A tryptophan on a target loop stands out at this site, with side chains from two binder helices gathered around it. The target is 2-amino-4-hydroxy-6-hydroxymethyldihydropteridine diphosphokinase from Corynebacterium, and the binder is a 69-residue minibinder. Every structure and outcome here is computed, with nothing measured.

Target sequence: MRAVLSIGSNMAESKQLLYTVFDEFAKETIAHSSIHLTAPWGVTDQADFLNAVLIVEVAEGPYALLRRCQKLEQNAHRVRERRWGPRTLDVDIVQIEGVTSNDPVLLLPHPWAHQRAFVLAPWLEADPTAKLGQESVEKLLNDVIKEA

Starting binder: SLMEEFKQTFAEEVQKAKTGEEFLRIANEVYEKFKKLFLENGASLAEFQLFYHQFDMLYKDFFREMFEN

A model of the two together, with the target as the first chain:
Amino acid sequence: MRAVLSIGSNMAESKQLLYTVFDEFAKETIAHSSIHLTAPWGVTDQADFLNAVLIVEVAEGPYALLRRCQKLEQNAHRVRERRWGPRTLDVDIVQIEGVTSNDPVLLLPHPWAHQRAFVLAPWLEADPTAKLGQESVEKLLNDVIKEA
Amino acid sequence: SLMEEFKQTFAEEVQKAKTGEEFLRIANEVYEKFKKLFLENGASLAEFQLFYHQFDMLYKDFFREMFEN
């Protein structure tokens, strides 16, 4: 099944955390974005957010994929906990082609991705024809930018 | 700050949930309330993206703590 993953980290050396996701899915990745930067507005001592998107073809079902994503997040937290302040690697399933879910642990499509420039921009880079459900990712990204 | 009010309100409200469905409903209600407050306070695109990041992190952190141990 084909899935869109959104990954993010707001930690110093965040690229290393994102690379763990790229490595995990290396054999399954159809396309991926570069790493995108979002600088914090007016907030001192906040690290920049780094985000990327992977488009993957996986053989497992939706909950098995969720468990892989959660394991990457848990491993990142465990490795970094004692040396650094709070750390987060987010590995989100944005969409699985042909699958819908209202399960609170696995909402598909992701119900808020349409408002997330940090999801939409790298997704459009990875696939210029991308659609979130029936809506063009390009149109959604333009709408988000215009609302600002 | 409005961001600190959001974080505090989110934490206080979602802990009232007894089911995942209630959690989702409450989380979305807090999200929509503060999204409107950020809009009314003239938040920039960057400010909205930080709010969205914070919501996504809080949703996961609290949901897992409450329902997935």
């Amino acid at each position: 099944m084909r899935a869109v993953l959104s990954i993010g980290s707001n930690m110093a050396e965040s690229k290393q955390l994102l690379y763990t996701v790229f490595d995990e899915f290396a054999k399954e990745t159809i396309a991926h974005s570069s790493i995108h930067l979002t600088a914090p507005w007016g907030v001192t001592d906040q690290a920049d957010f780094l985000n990327a998107v992977l488009i993957v073809e996986v053989a497992e079902g939706p909950y098995a994929l969720l468990r892989r994503c959660q394991k990457l997040e848990q491993n990142a937290h465990r490795v970094r906990e004692r040396r650094w302040g709070p750390r987060t690697l987010d590995v989100d399933i944005v969409q699985i082609e042909g699958v819908t879910s209202n399960d609170p642990v696995l909402l598909l499509p992701h119900p808020w991705a349409h408002q997330r420039a940090f999801v939409l921009a790298p997704w459009l880079e990875a696939d210029p024809t991308a659609k979130l459900g029936q809506e063009s990712v390009e149109k959604l990204l333009n709408d988000v930018i215009k609302e600002a | 700050s409005l961001m600190e009010e959001f974080k505090q309100t989110f934490a206080e409200e979602v802990q009232k949930a007894k089911t995942g469905e209630e959690f989702l409903r409450i989380a979305n209600e807090v999200y929509e309330k503060f999204k409107k407050l950020f809009l009314e306070n003239g938040a920039s695109l960057a400010e909205f993206q930080l709010f969205y990041h914070q919501f996504d992190m809080l949703y996961k952190d609290f949901f897992r703590e409450m329902f997935e141990n």

At the start, binder Leu24, Asn28 and Tyr31 on helix 2 and Phe55 and Tyr59 on helix 3 surround that tryptophan, target Trp112. Helix 3 also lies against target Phe49 and Phe118 and reaches an acidic cluster of Glu73, Asp90 and Asp92. Each trial edits the best binder so far, called the baseline.

Trial 1 is Glu47→Pro in helix 3, where the glutamate has no consistent target contact. The variant is predicted to bind far worse. It cannot be placed reliably on the target, probably because proline disrupts the helix that carries most of the interface.

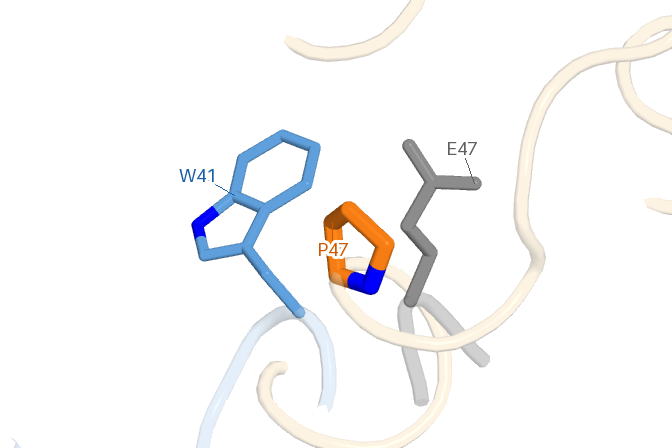
Glu47→Pro near target Trp41, with the old side chain gray, the new one orange and target residues blue. Dashes in these pictures mark polar contacts in a single prediction; the text follows the consensus of the predictions, so the two can differ.

Trial 2, Ala46→Lys, replaces a helix 3 residue that grazes target Trp41. Predicted binding is about the same. The lysine also only grazes Trp41, so its length and charge seem to go unused.

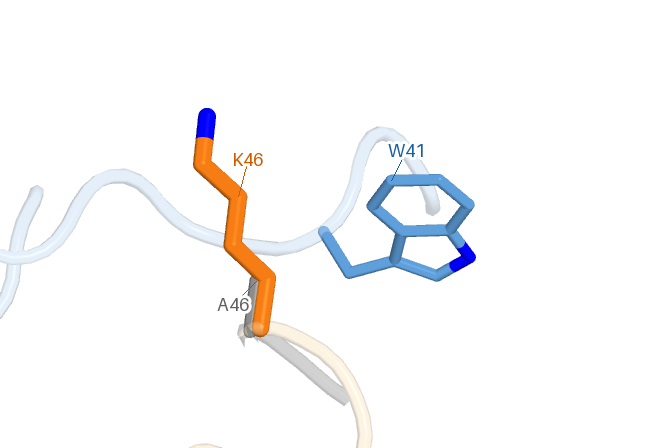
Ala46→Lys beside target Trp41.

In trial 3, Phe48→Leu changes a helix 3 residue with no lasting hold on the target. This design is predicted to bind better and becomes the baseline. Leucine has no steady partner either, so the contacts do not explain the gain.

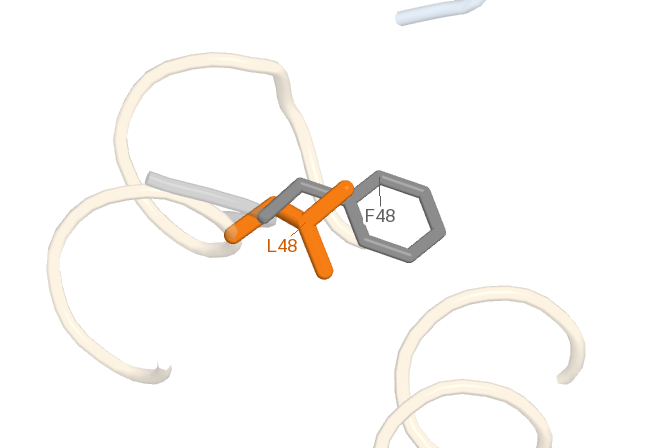
Phe48→Leu, with no target residue close enough to draw.

Trial 4 is Ala46→Val/Glu68→Leu. In this baseline, the alanine brushes target Ala39 and Pro40, while the glutamate, in the binder's tail, brushes target Gln70 and Val105. The prediction hardly moves. Valine keeps the same faint contacts and leucine rests on Val105, apparently too peripheral a contact to matter much.

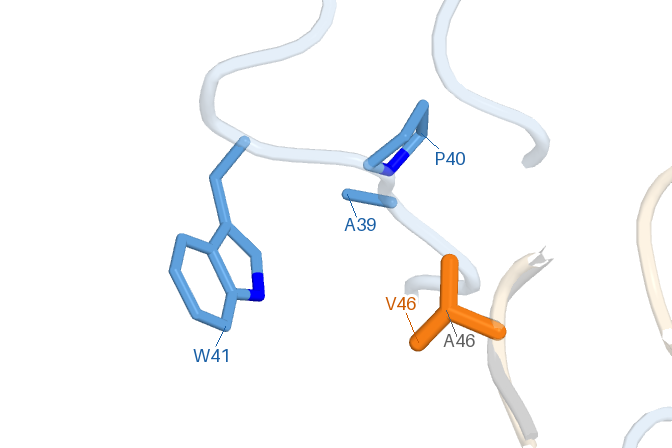
Ala46→Val near target Ala39, Pro40 and Trp41.

Trial 5, Tyr59→Ile, removes a ring that lies against target Trp112 and hydrogen-bonds to the backbone of target Pro104. It is predicted to bind about as well. Isoleucine keeps the Trp112 packing without the hydrogen bond, which suggests the bond is dispensable, although contacts also shift elsewhere.

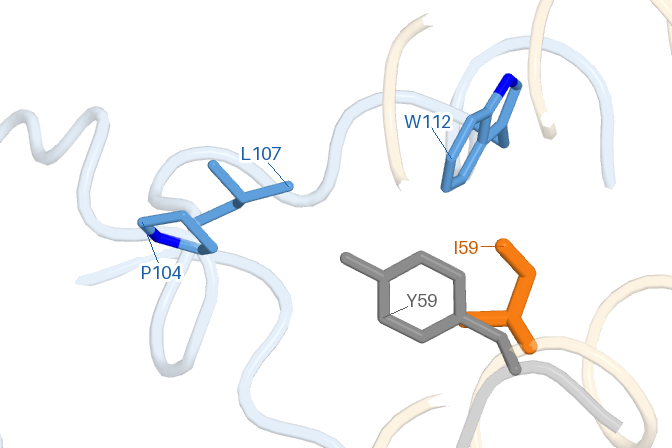
Tyr59→Ile with target Pro104, Leu107 and Trp112.

Trial 6 makes two helix 3 edits, Phe55→Asp/Arg64→His. The phenylalanine sits against target Trp112, and the arginine forms a salt bridge with target Glu73 while lying near the like-charged Arg87. The pair is predicted to bind far worse. Asp55 pairs with target Arg116 instead of covering Trp112, and His64 only skims Arg87. Binder Asn28 also loses its packing on Trp112, and Tyr31 its hydrogen bond to Arg116. Uncovering the tryptophan and losing the Glu73 bridge are both plausible costs, but they cannot be separated here.

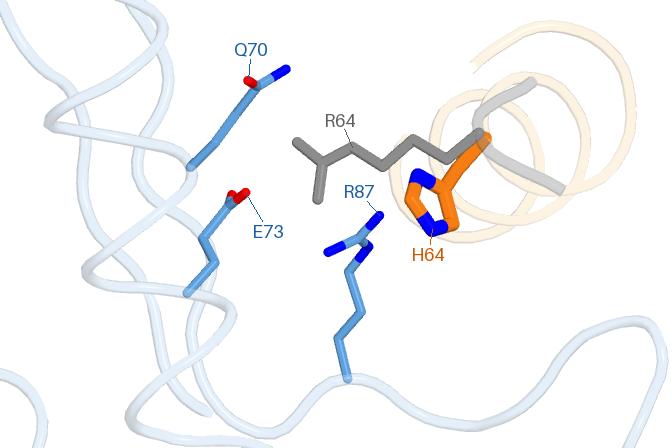
Arg64→His with target Gln70, Glu73 and Arg87.

Trial 7 tries Ala46→Met at the alanine that lightly touches target Ala39 and Pro40. Predicted binding is essentially unchanged. Methionine reaches target Thr38, but as with lysine and valine, extra bulk here seems to add little.

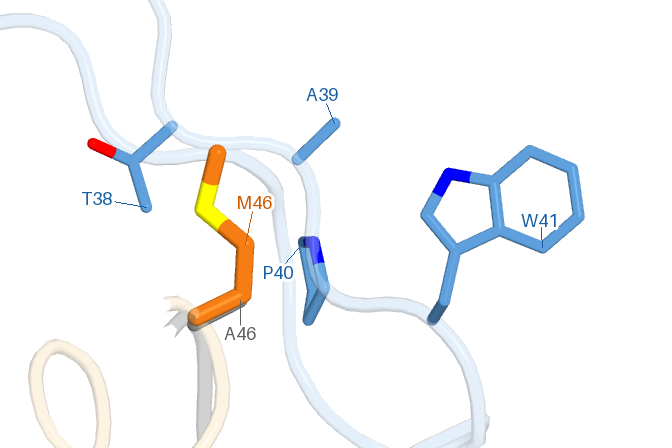
Ala46→Met near target Thr38, Ala39, Pro40 and Trp41.

Trial 8 combines Phe55→Trp/Lys60→Tyr/Asp61→Trp/Glu68→Leu. Beforehand, Phe55 covers target Trp112, Lys60 bridges to all three residues of the acidic cluster, Asp61 pairs with target Arg87, and Glu68 grazes target Gln70 and Val105. This variant is predicted to bind far worse, and no dependable bound arrangement emerges. Trading two salt-bridging residues for bulky aromatics is a likely cause, though no single edit can be blamed.

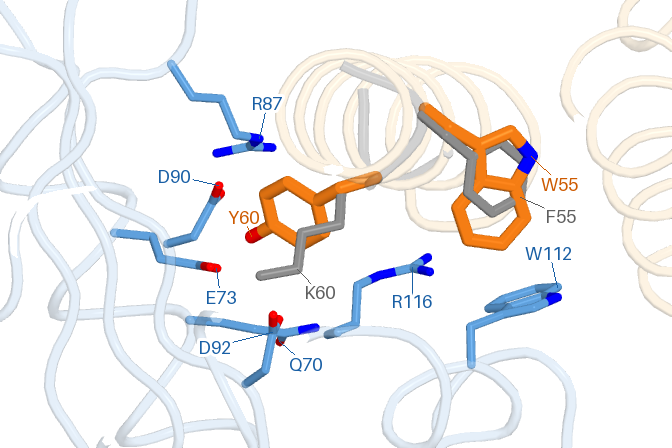
Lys60→Tyr and Phe55→Trp laid onto the baseline's pose, near target Glu73, Arg87, Asp90, Asp92 and Trp112.

Trial 9 is Tyr31→Leu/Tyr52→Phe/Phe62→Tyr/Glu68→Met. Tyr31 touches target Trp112 and Gln115 and hydrogen-bonds to Gln115 and Arg116. On helix 3, Tyr52 lies against target Gln115, Arg116 and Phe118, and Phe62 against target Trp84, while Glu68 has only its faint tail contacts. The combination is predicted to bind better, and all four edits carry forward. Leu31 keeps just the Trp112 contact, Phe52 retains all three partners, Tyr62 has no steady contact, and Met68 rests on target Val105. Binder Gln49 also gains packing against Arg116. The hydrogen bonds from position 31 appear unnecessary, but the source of the gain is not isolated.

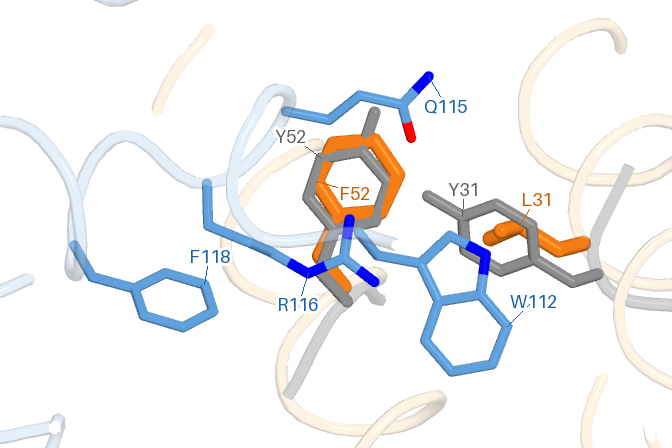
Tyr52→Phe and Tyr31→Leu with target Trp112, Gln115, Arg116 and Phe118.

Trial 10, Leu24→Tyr/Phe52→Tyr, changes the leucine touching target Leu107 and Trp112 and restores tyrosine against target Gln115, Arg116 and Phe118. Predicted to bind better, it becomes the new baseline. Tyr24 adds target Pro111 to the leucine's partners, Tyr52 keeps the same neighbors, and binder His53 loses a hydrogen bond to target Asn51. Broader coverage of the tryptophan's loop may explain the gain, although the restored hydroxyl could contribute.

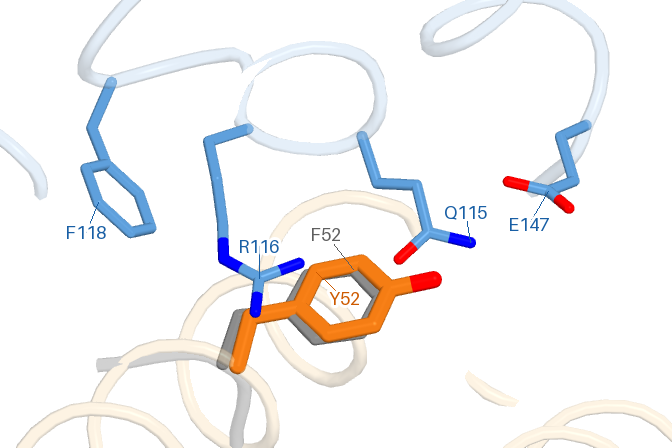
Phe52→Tyr with target Gln115, Arg116, Phe118 and Glu147.

Trial 11 is Glu21→Gln/Phe55→His. The glutamate, on helix 2, rests on target Pro104, and the phenylalanine on target Trp112. The result is predicted to bind much like the baseline. Both contacts survive, and the His53 hydrogen bond returns. Histidine's ring can apparently cover the tryptophan where aspartate did not.

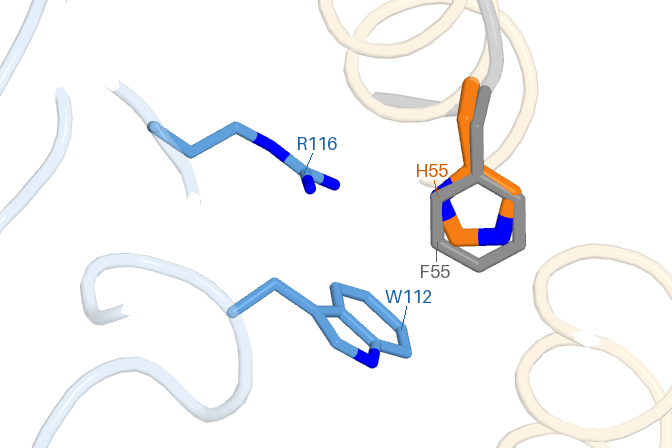
Phe55→His beside target Trp112 and Arg116.

Trial 12 makes Lys60→Trp alone. The lysine bridges to target Glu73, Asp90 and Asp92 and lies along Arg87. This edit is predicted to bind worse. The new tryptophan only brushes target Pro104 and Val105, and binder Tyr62 loses the contact it has with target Trp84 in this baseline. A neutral ring cannot balance three carboxylates, which probably accounts for the decline and fits trial 8.

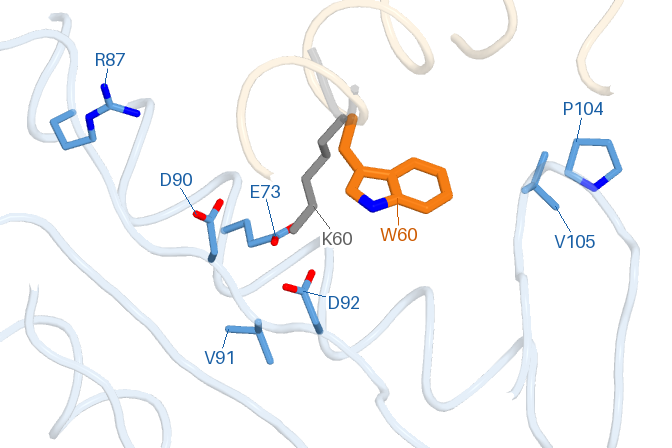
Lys60→Trp with target Glu73, Arg87, Asp90, Asp92, Pro104 and Val105.

Trial 13, Tyr24→Phe/Tyr62→Phe, strips the hydroxyls from two rings, the first against target Leu107, Pro111 and Trp112 and the second against target Trp84. Predicted binding stays level. Phe24 keeps all three partners, suggesting that the ring does the work there, while Phe62 has no consistent contact.

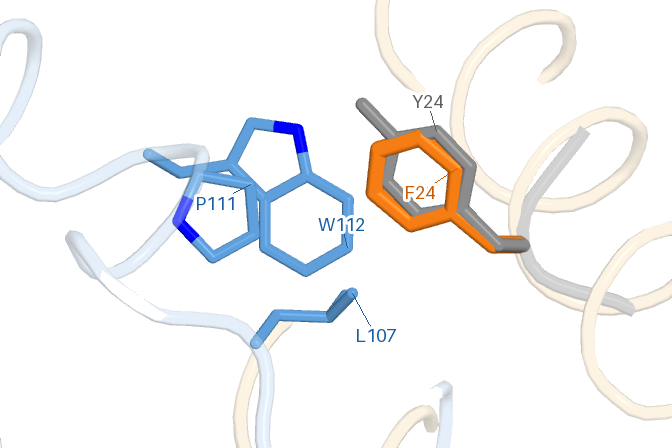
Tyr24→Phe with target Leu107, Pro111 and Trp112.

Trial 14 applies Tyr62→Phe by itself to the ring touching target Trp84. It is predicted to bind about equally well. The Trp84 contact fades and the His53 hydrogen bond reappears, so either both are minor or they offset each other.

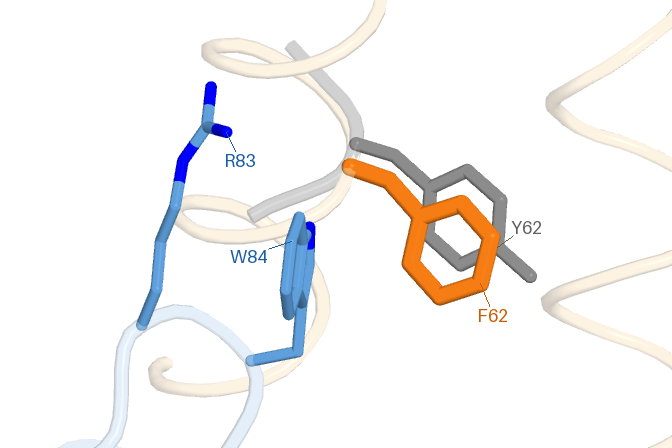
Tyr62→Phe near target Arg83 and Trp84.

In trial 15, Leu39→Lys alters a helix 2 residue that just reaches target Glu147. The prediction shows no real change. Lysine packs against Glu147 and forms a salt bridge with it, while binder His53 regains its hydrogen bond and Tyr62 leaves Trp84. The new charge pair may barely repay the cost of shedding water.

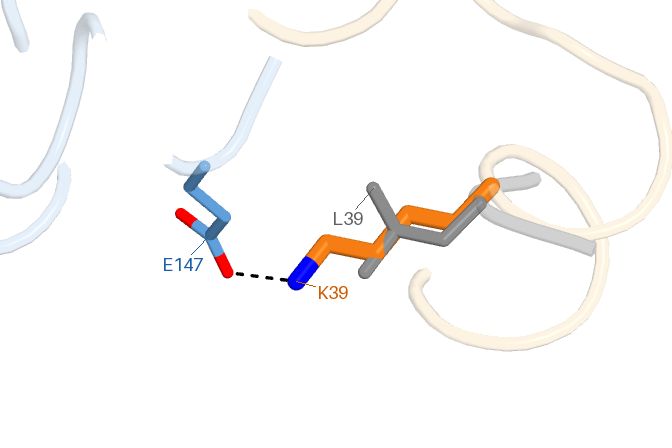
Leu39→Lys beside target Glu147.

Trial 16 is Ala43→Val, in the loop before helix 3, where alanine skims target Ala148. Predicted binding is again about the same. Valine makes the same marginal contact, and the His53 hydrogen bond returns without evident benefit.

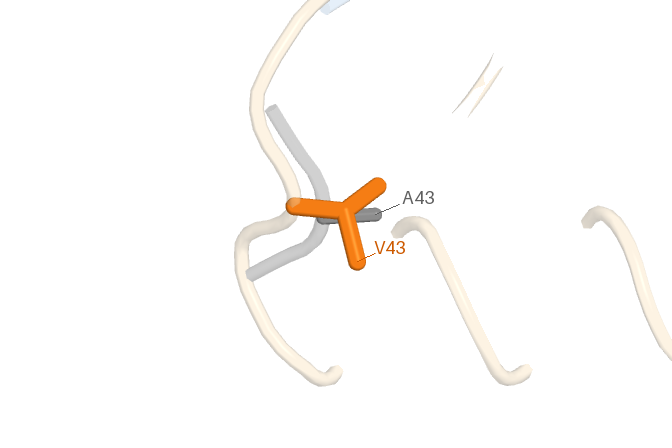
Ala43→Val, with no target residue near enough to draw.

The best design overall comes from trial 10 and is predicted to bind far better than the start. It carries Leu24→Tyr/Tyr31→Leu/Phe48→Leu/Phe62→Tyr/Glu68→Met, and its interface is modelled with confidence.

Final binder: SLMEEFKQTFAEEVQKAKTGEEFYRIANEVLEKFKKLFLENGASLAELQLFYHQFDMLYKDYFREMFMN

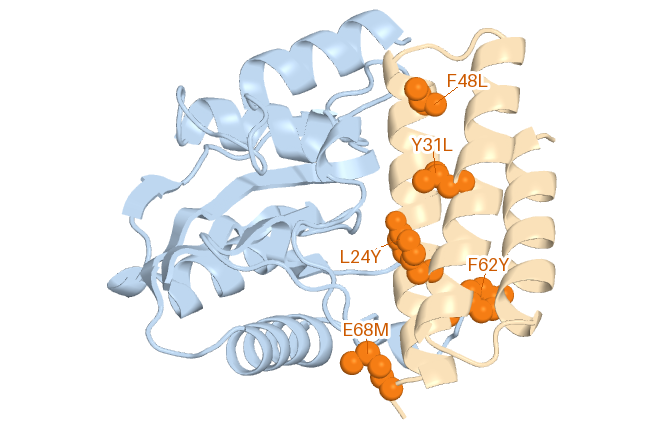
The whole final complex, with the target pale blue, the binder pale orange and side chains that differ from the start as orange spheres.

The predictions favor a binder that encloses target Trp112: an aromatic ring at 24, Asn28 as a hydrogen-bond partner, leucine at 31, a ring at 55, and tyrosine or isoleucine at 59. They also favor lysine at binder position 60, facing target Glu73, Asp90 and Asp92, and leucine at 48, for reasons the contacts do not reveal.

In the modelled interface, an aromatic at binder position 52 joins Gln49 and His53 around target Phe118, while binder Asp56, Asp61 and Arg64 pair with target Arg116, Arg87 and Glu73, respectively, although none of these is tested alone. Edits at peripheral positions 39, 43 and 46 leave predicted binding about the same. What the predictions disfavor is proline within helix 3, a bulky neutral residue in place of Lys60, and combined edits that uncover the tryptophan and break salt bridges.